# Tuning a nanobody against a bacterial GIY-YIG domain-containing protein

The target is a GIY-YIG domain-containing protein from bacteria: MSIKLPYYVYFLQSIKHGSFYIGVTNNIERRIKEHNRGQSKSTVTKRPWELKKIEKFSSIEEAYQRERWLKRQKSRIIIEKIIEDKNNIGE

The starting nanobody, numbered sequentially like the target: QVQLVESGGGLVRTGGSLRLSCAASGSPLSGYWTKWYRQAPGLQREWIATIYSSDIPIYASSVEGRFTGSRENEETVYLYLNNLEPEDTAVYYCEVIDLEDVRYYWGQGTQVTVSS

A model of the two together, with the target as the first chain:
Amino acid sequence: MSIKLPYYVYFLQSIKHGSFYIGVTNNIERRIKEHNRGQSKSTVTKRPWELKKIEKFSSIEEAYQRERWLKRQKSRIIIEKIIEDKNNIGE
Amino acid sequence: QVQLVESGGGLVRTGGSLRLSCAASGSPLSGYWTKWYRQAPGLQREWIATIYSSDIPIYASSVEGRFTGSRENEETVYLYLNNLEPEDTAVYYCEVIDLEDVRYYWGQGTQVTVSS
Repeated sequence: MSIKLPYYVYFLQSIKHGSFYIGVTNNIERRIKEHNRGQSKSTVTKRPWELKKIEKFSSIEEAYQRERWLKRQKSRIIIEKIIEDKNNIGE
Repeated sequence: QVQLVESGGGLVRTGGSLRLSCAASGSPLSGYWTKWYRQAPGLQREWIATIYSSDIPIYASSVEGRFTGSRENEETVYLYLNNLEPEDTAVYYCEVIDLEDVRYYWGQGTQVTVSS
């Protein structure tokens, strides 16, 4: 049985435009590099992107459920609050 | 547990250079990212650079071409500050992101002061 790989919901903010982008991936470094190298049509015009937060999930289904919920809110305020909360986790 | 220490700040004349370091201790971190921020008195913290685990760093437009980041090893990252101006005066912070465990670490900051 292979080890189940985690999935991440990640939050990007455009450095020059300030807009947010939310996505799901199992490889954060590869995906962020793709965005900043212009290899994703949805994010190419607002490069560069800064990674603001990561949320880790044990399954792709949970990650996509989270992503759908976030996108359904259509709320910059909610995104900003989630990003600010990261300082309560790591020391 | 990871602890971060920024160092290398100081007083320098306009046009001068400094090398900041962000050193992680406690245990080795493989595959982590280092982000640099700065905060001048009375202003909001400004992101200035991200140094990936590999590949070329990215920079804010305010410092691009003047600041260069590099990874020395798994525990130490440098930020070279060149052609400094008084507007670069700030406390500089590093943030280390452990992507595997989703942990964020911050240092206490190091003061950079640029005089005329």

All structures here are computed, and each mutation's effect is inferred from a model's assessment of the interface rather than measured.

## CDR2 and its partner loops

Q: What does Tyr52Leu + Ile58Val + Glu100Ser do to the starting nanobody? In CDR2, Tyr52 rests against target Lys33 and Ile58 grazes target Asn36 and Trp49. In CDR3, the Glu100 backbone hydrogen-bonds to target Lys56.

A: The combination is expected to reduce affinity, so the starting design remains the baseline. The model finds no reliable binding pose, leaving no contacts to show which mutation matters.

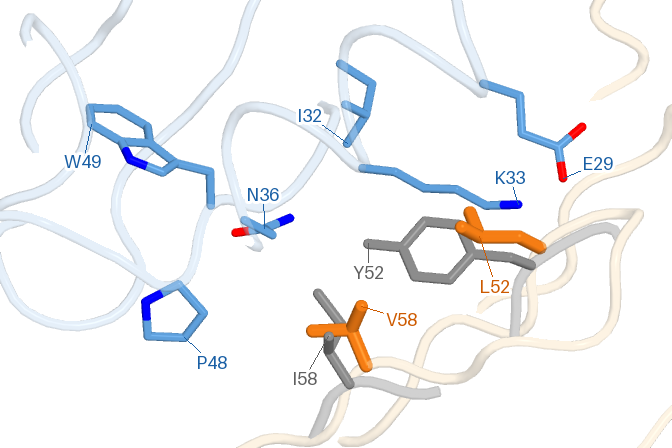
Tyr52Leu and Ile58Val near target Lys33, Asn36 and Trp49, with old side chains in gray, new ones in orange and target residues in blue. Each close-up shows one of several predicted models, with close polar atoms joined by dashes; only those that persist from model to model count as bonds in the text.

Q: What about Ile58Val + Leu99Pro? Binder Ile58 only brushes the target, while Leu99 in CDR3 lies against target Ile28.

A: This candidate is expected to enhance affinity and becomes the baseline. Val58 settles against target Asn36, and the Pro99 backbone hydrogen-bonds to target Tyr8. Nearby contacts shift too, with binder Trp33 reaching target Ile54 and binder Ile56 meeting target Lys33. Proline restricts backbone motion and may hold CDR3 in a useful shape, though neither mutation is tested alone.

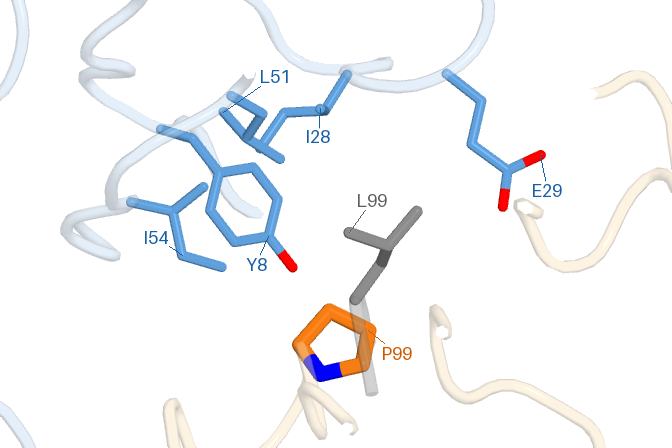
Leu99Pro with target Tyr8, Ile28 and Ile54.

Q: Can two aromatics shrink, as in Trp33Phe + Tyr52Leu? Trp33 in CDR1 covers target Ile28, Glu29, Leu51 and Ile54 and hydrogen-bonds to Glu29. Binder Tyr52 now touches target Glu29 and Ile32.

A: The pair is predicted to be severely damaging and is dropped. No dependable pose emerges. Both mutations remove bulk and a hydrogen-bond donor near target Glu29, which may be too much with this version of CDR2.

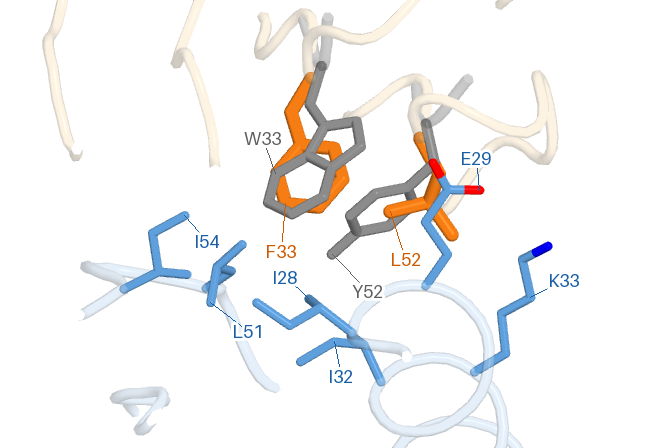
Trp33Phe and Tyr52Leu laid onto the baseline pose, beside target Ile28, Glu29, Ile32 and Leu51.

Q: How does Tyr52Leu + Ile56Asp + Glu100Ser fare? Binder Tyr52 contacts target Glu29 and Ile32, Ile56 leans on target Lys33, and Glu100 bonds to target Lys56 through its backbone.

A: It is predicted to be advantageous, and all three mutations join the baseline. Leu52 fits against target Glu29 and Lys33, and Ser100 keeps the backbone bond. Asp56 still touches target Lys33 and adds a salt bridge to Arg37. Placing an acid beside this positive face of the helix plausibly contributes. Tyr52Leu has now appeared with both outcomes, so its effect has to be read in context.

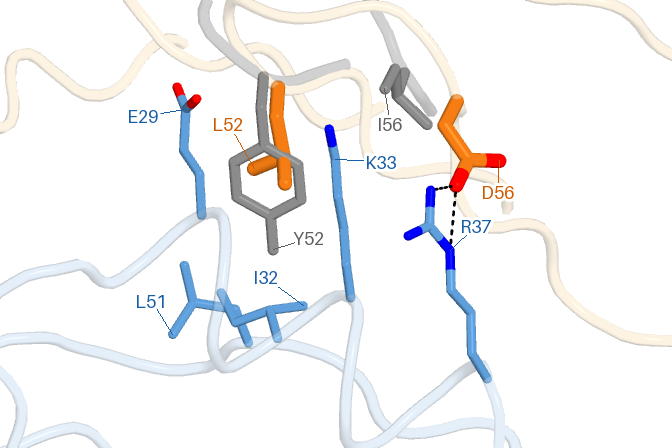
Tyr52Leu and Ile56Asp with target Glu29, Lys33 and Arg37.

## CDR3, CDR1 and the target's strands and tail

Q: What happens with Glu95Gln + Ser100Thr? Binder Glu95 forms a salt bridge with target Lys86, and the Ser100 backbone bonds to target Lys56.

A: This candidate is less likely to bind, by the model, and is set aside. Thr100 preserves the backbone bond, but neutral Gln95 loses the bridge and only skims target Asn87. Binder Tyr104 also loses its contact with target Lys86 and its backbone bond to Asn87. The missing charge pair is the likelier cause.

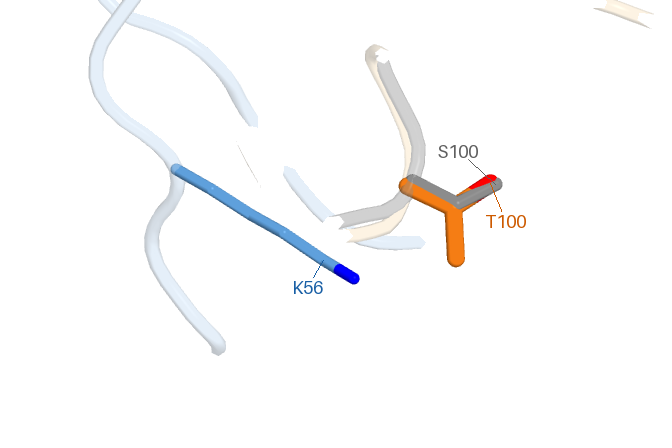
Ser100Thr beside target Lys56.

Q: Next is Leu52Gln + Tyr104Phe. Binder Leu52 sits on target Glu29 and Lys33. Tyr104 hydrogen-bonds to the backbone of target Ile54, touches Lys86 and Asn87, and bonds to Asn87 through its own backbone. What follows?

A: Affinity is expected to fall sharply, so neither mutation stays. The model cannot place the binder with confidence. Phenylalanine lacks the hydroxyl that reaches the target's strand, while glutamine makes a packing position polar. Either could be costly.

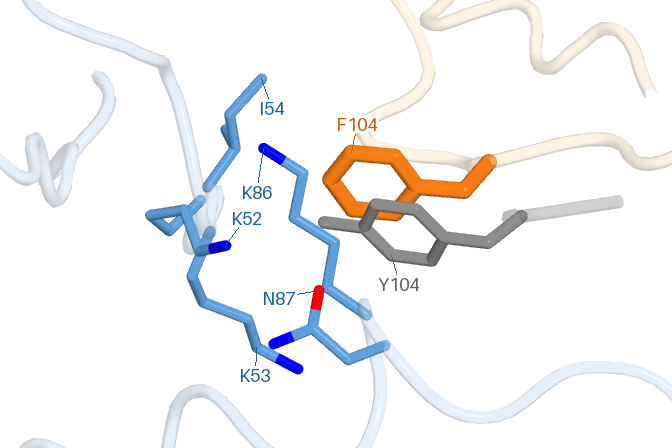
Tyr104Phe near target Ile54, Lys86 and Asn87.

Q: And Arg103Tyr + Tyr104Phe? Binder Arg103 just grazes target Asn87, while Tyr104 spans target Ile54, Lys86 and Asn87.

A: The pair is expected to hurt badly and is discarded. Again there is no trustworthy pose. Since Arg103 contributes so little contact, suspicion falls on the lost tyrosine hydroxyl, though this candidate does not isolate it.

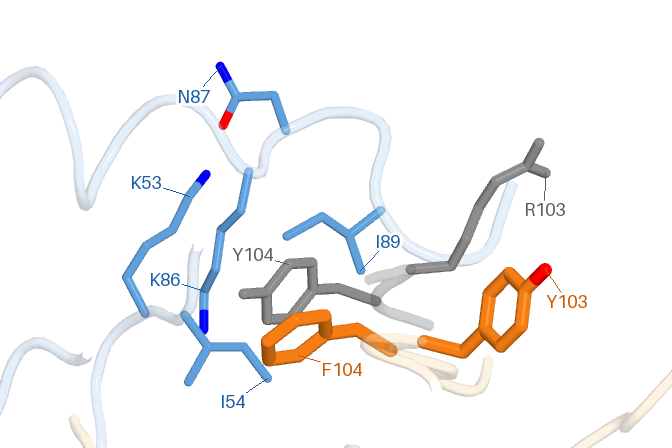
Arg103Tyr and Tyr104Phe with target Ile54, Lys86 and Asn87.

Q: What comes of Trp33Leu + Lys35Asn + Val102Glu? Binder Trp33 covers target Ile28, Glu29, Leu51 and Ile54. Lys35 salt-bridges to target Glu50 and hydrogen-bonds to the Leu51 backbone, although it lies near the like-charged Lys86. Val102 rests on target Ile54 and Lys56.

A: The model makes this candidate far less likely to bind, and the baseline stands. With no settled pose, the reason rests on chemistry: the set removes a broad ring, gives up a salt bridge and puts a charge next to a hydrophobic target residue.

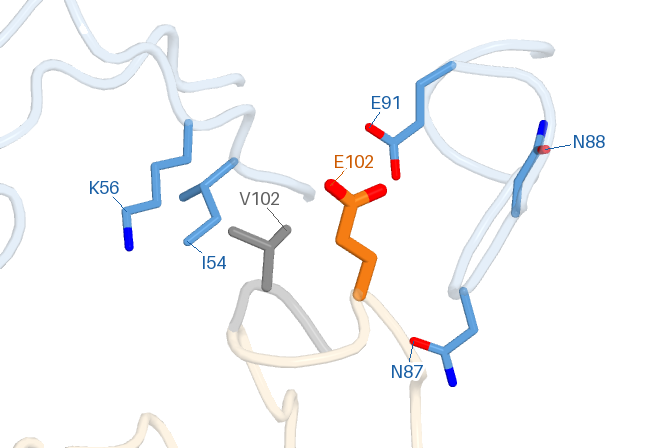
Val102Glu laid onto the baseline pose, near target Ile54 and Lys56.

Q: How about Lys35Arg + Ser100Asn + Tyr104Phe? Binder Lys35 pairs with target Glu50, the Ser100 backbone with target Lys56, and the Tyr104 hydroxyl with the target Ile54 backbone.

A: A large loss of affinity is predicted, and the candidate is dropped. It yields no credible pose. Arginine keeps the charge but may not fit where lysine does. This is also the third heavy setback involving Tyr104Phe, each with different partners, which strengthens the case for the hydroxyl.

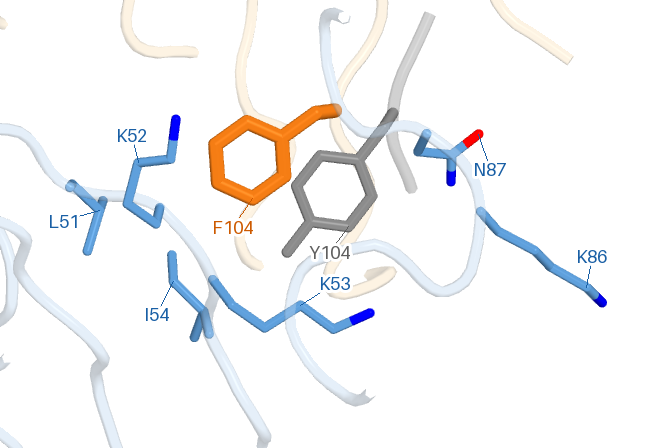
Tyr104Phe among target Lys53, Ile54 and Lys86.

## CDR1, CDR2 and the rim of the interface

Q: What does Tyr32Lys + Asp55Gly + Pro57Thr do? None of these binder residues, one in CDR1 and two in CDR2, makes a lasting target contact in the baseline.

A: The trio is expected to help and is carried forward. The new residues make no steady contact either. Binder Ser54 even loses a hydrogen bond to target Lys33, and Tyr104 lets go of target Asn87. The contacts do not explain the gain, though gaining a glycine and losing a proline might let CDR2 bend more comfortably.

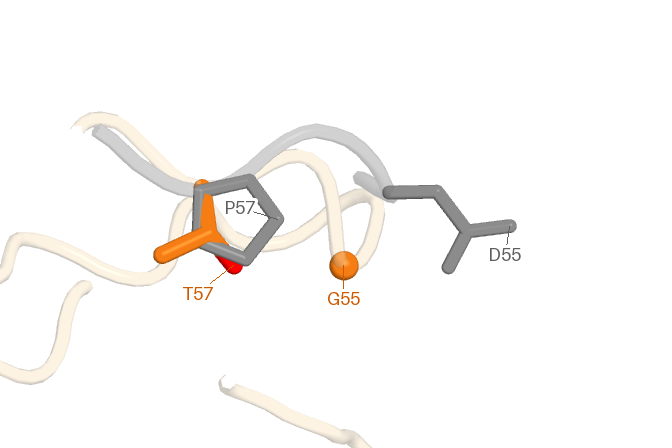
Asp55Gly and Pro57Thr, with no target residue close enough to draw.

Q: What is the effect of Ser54Tyr + Asp56Asn + Ile97Phe? Binder Ser54 lightly touches target Glu29 and Lys33, Asp56 now salt-bridges to Lys33, and Ile97 in CDR3 brushes target Leu51 and Ile54.

A: These mutations are predicted to be highly damaging and are not kept. The model offers no convincing pose. Asparagine gives up the charge facing the target helix, and two new rings may crowd the interface, but their effects cannot be separated.

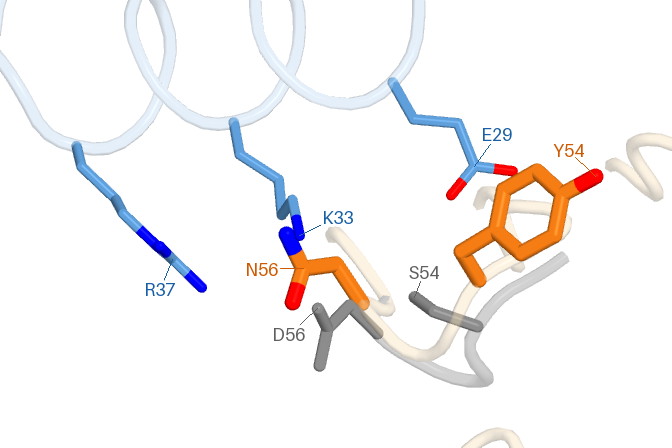
Ser54Tyr and Asp56Asn laid onto the baseline pose, by target Glu29, Lys33 and Arg37.

Q: Where does Ser100Arg + Tyr104Trp + Tyr105Arg lead? Binder Ser100 bonds to target Lys56 through its backbone, Tyr104 links target Ile54 and Lys86, and Tyr105 has no steady partner.

A: It is expected to reduce affinity greatly, so the baseline is unchanged. Trp104 lies along the target's tail, making backbone hydrogen bonds with Asn87, Asn88 and Ile89, while both arginines make only glancing contact. CDR3 loses its hold on target Tyr8, Ile54 and Lys56. New tail contacts appear to be a poor trade for that grip on the strands.

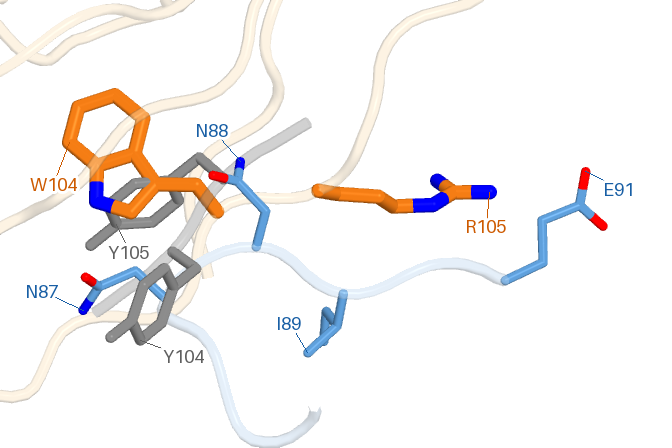
Tyr104Trp and Tyr105Arg, with the old binder laid onto the new pose, near target Asn87, Asn88, Ile89 and Glu91.

Q: What about Trp33Phe + Ser53Ile? Binder Trp33 covers target Ile28, Glu29, Leu51 and Ile54 and hydrogen-bonds to Glu29. Ser53 bonds to the same glutamate through both backbone and side chain.

A: This candidate is more likely to bind, by the model, and becomes the baseline. Phe33 retains target Ile28, Glu29 and Leu51, and Ile53 keeps the backbone bond. Two side-chain bonds to target Glu29 disappear, but binder Ser54 now engages it with backbone and hydroxyl, and Leu52 gains contact with target Ile32.

Phe33 and Leu52 fared badly together earlier. The remodelled CDR2 may now compensate for the bond that tryptophan supplied.

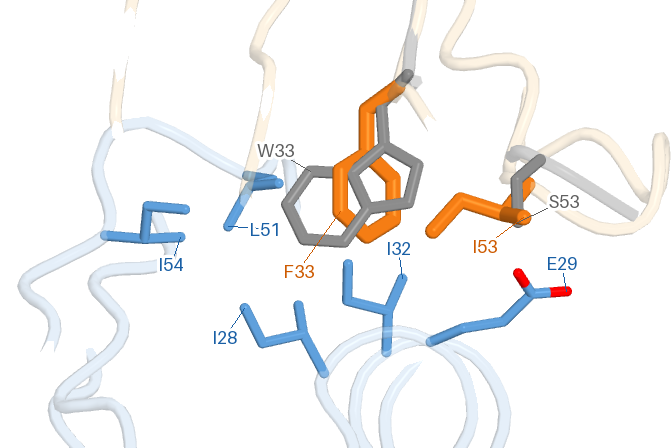
Trp33Phe and Ser53Ile with target Ile28, Glu29, Ile32 and Leu51.

Q: Does Pro28Thr + Tyr59Phe + Asp101Ile make a difference? Binder Tyr59 in CDR2 grazes target Pro48, while Pro28 in CDR1 and Asp101 in CDR3 have no stable contacts.

A: The set is predicted to be tolerated, with no clear gain, and is not adopted. Phe59 grazes the same proline and the other two stay clear of the target. Binder Ile97 loses contact with target Ile54 at no evident cost.

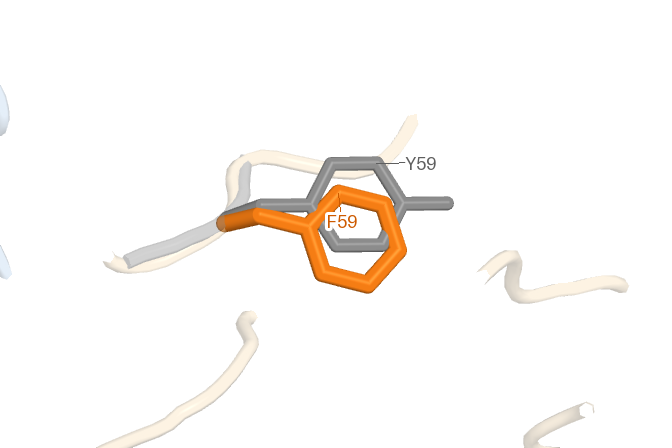
Tyr59Phe, with no target residue near enough to show.

Q: What of Tyr59Phe + Asp101Ile alone? Again, binder Tyr59 skims target Pro48 and Asp101 has no regular partner.

A: Predicted affinity is essentially unchanged, and the baseline stays. Phe59 keeps the faint contact and Ile101 makes none, suggesting that neither the hydroxyl nor the charge matters much here.

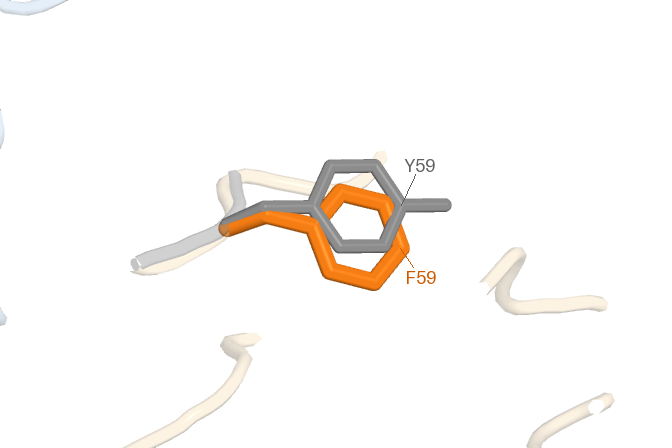
Tyr59Phe, shown without any neighboring target residue.

Q: And Pro28Thr + Tyr59Phe? Binder Pro28 makes no lasting contact, and Tyr59 just reaches target Pro48.

A: This pairing is also predicted to be neutral and is left out. Thr28 finds no partner and Phe59 behaves as before. These peripheral positions seem to offer freedom but little benefit.

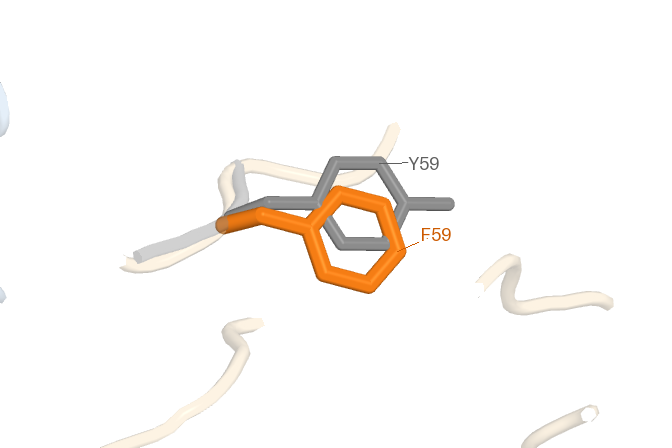
Tyr59Phe, with no target residue within drawing range.

## Binder position 54 and CDR3

Q: How does Ser54Phe + Val102Phe + Arg103Gln turn out? Binder Ser54 bonds to target Glu29 through backbone and hydroxyl, Val102 rests on target Ile54 and Lys56, and Arg103 touches target Asn88.

A: It is expected to hurt and is passed over. Phe54 lies against target Glu29 and keeps only the backbone bond. Gln103 reaches target Lys86 and Ile89, but Phe102 has no steady contact. Binder Glu95 loses its salt bridge, and Pro99 and Ser100 lose their backbone bonds. The larger ring at 102 may be dislodging CDR3.

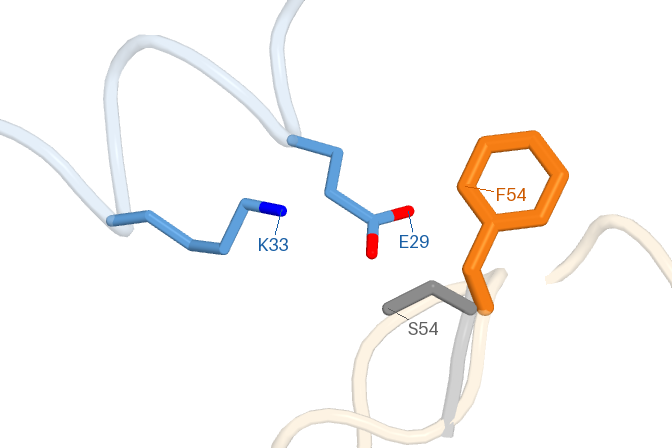
Ser54Phe beside target Glu29 and Lys33.

Q: What does Ser54His + Tyr104Asn bring? Binder Ser54 bonds to target Glu29, and Tyr104 bonds to the target Ile54 backbone while touching Lys86.

A: The pair is expected to reduce affinity and is not retained. His54 preserves both kinds of bond to target Glu29. Asn104 still touches target Lys86 but no longer bonds to Ile54, and binder Pro99 exchanges its bond to target Tyr8 for contact with Ile54. A pose survives without the tyrosine, but weaker anchoring of CDR3 probably explains the decline.

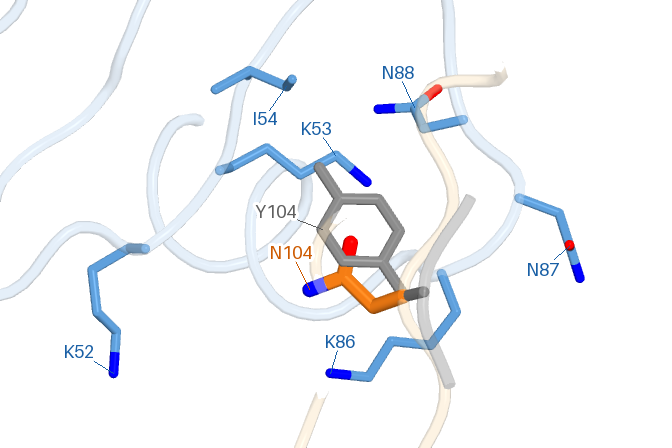
Tyr104Asn near target Ile54 and Lys86.

## What the target wants

The best design is the baseline set by Trp33Phe + Ser53Ile: QVQLVESGGGLVRTGGSLRLSCAASGSPLSGKFTKWYRQAPGLQREWIATILISGDTVYASSVEGRFTGSRENEETVYLYLNNLEPEDTAVYYCEVIDPSDVRYYWGQGTQVTVSS

It also carries Tyr32Lys, Tyr52Leu, Asp55Gly, Ile56Asp, Pro57Thr, Ile58Val, Leu99Pro and Glu100Ser. The model is confident in its interface and finds it far more likely to bind than the starting nanobody.

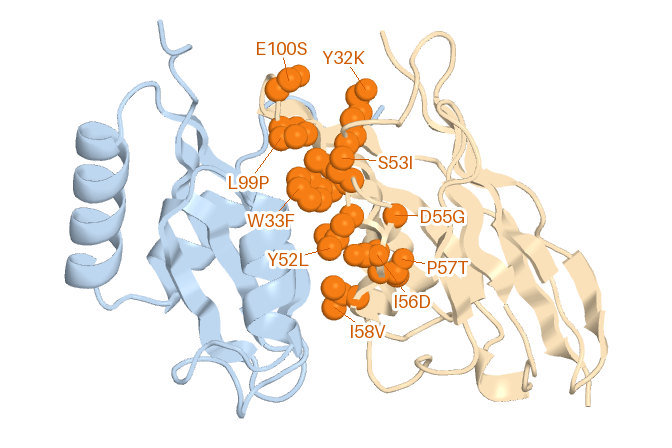
The whole final complex, with the target in pale blue, the binder in pale orange and side chains that differ from the start as orange spheres.

Along the target helix, the predictions favor an aromatic at binder position 33 over target Ile28, Glu29 and Leu51, with Leu52 and Val58 packing nearby. Target Glu29 takes hydrogen bonds from binder Ser54 and the Ile53 backbone, while target Lys33 and Arg37 suit an acid at binder position 56.

On the strands, the favored design keeps binder Lys35, supported by framework Tyr37 and Trp47, against target Glu50. Compact hydrophobic Ile97 and Val102 cover target Ile54, and the Pro99 and Ser100 backbones bond to target Tyr8 and Lys56. Binder Tyr104 supplies a hydroxyl to the target Ile54 backbone, and Glu95 pairs with target Lys86.

The predictions argue against replacing binder Tyr104 or Lys35, neutralizing Glu95 or Asp56, putting a bulky or charged residue at 102, or trading strand contacts for the target's tail. Each warning comes from mutations made in combination, so they are best read as patterns that depend on the surrounding loops.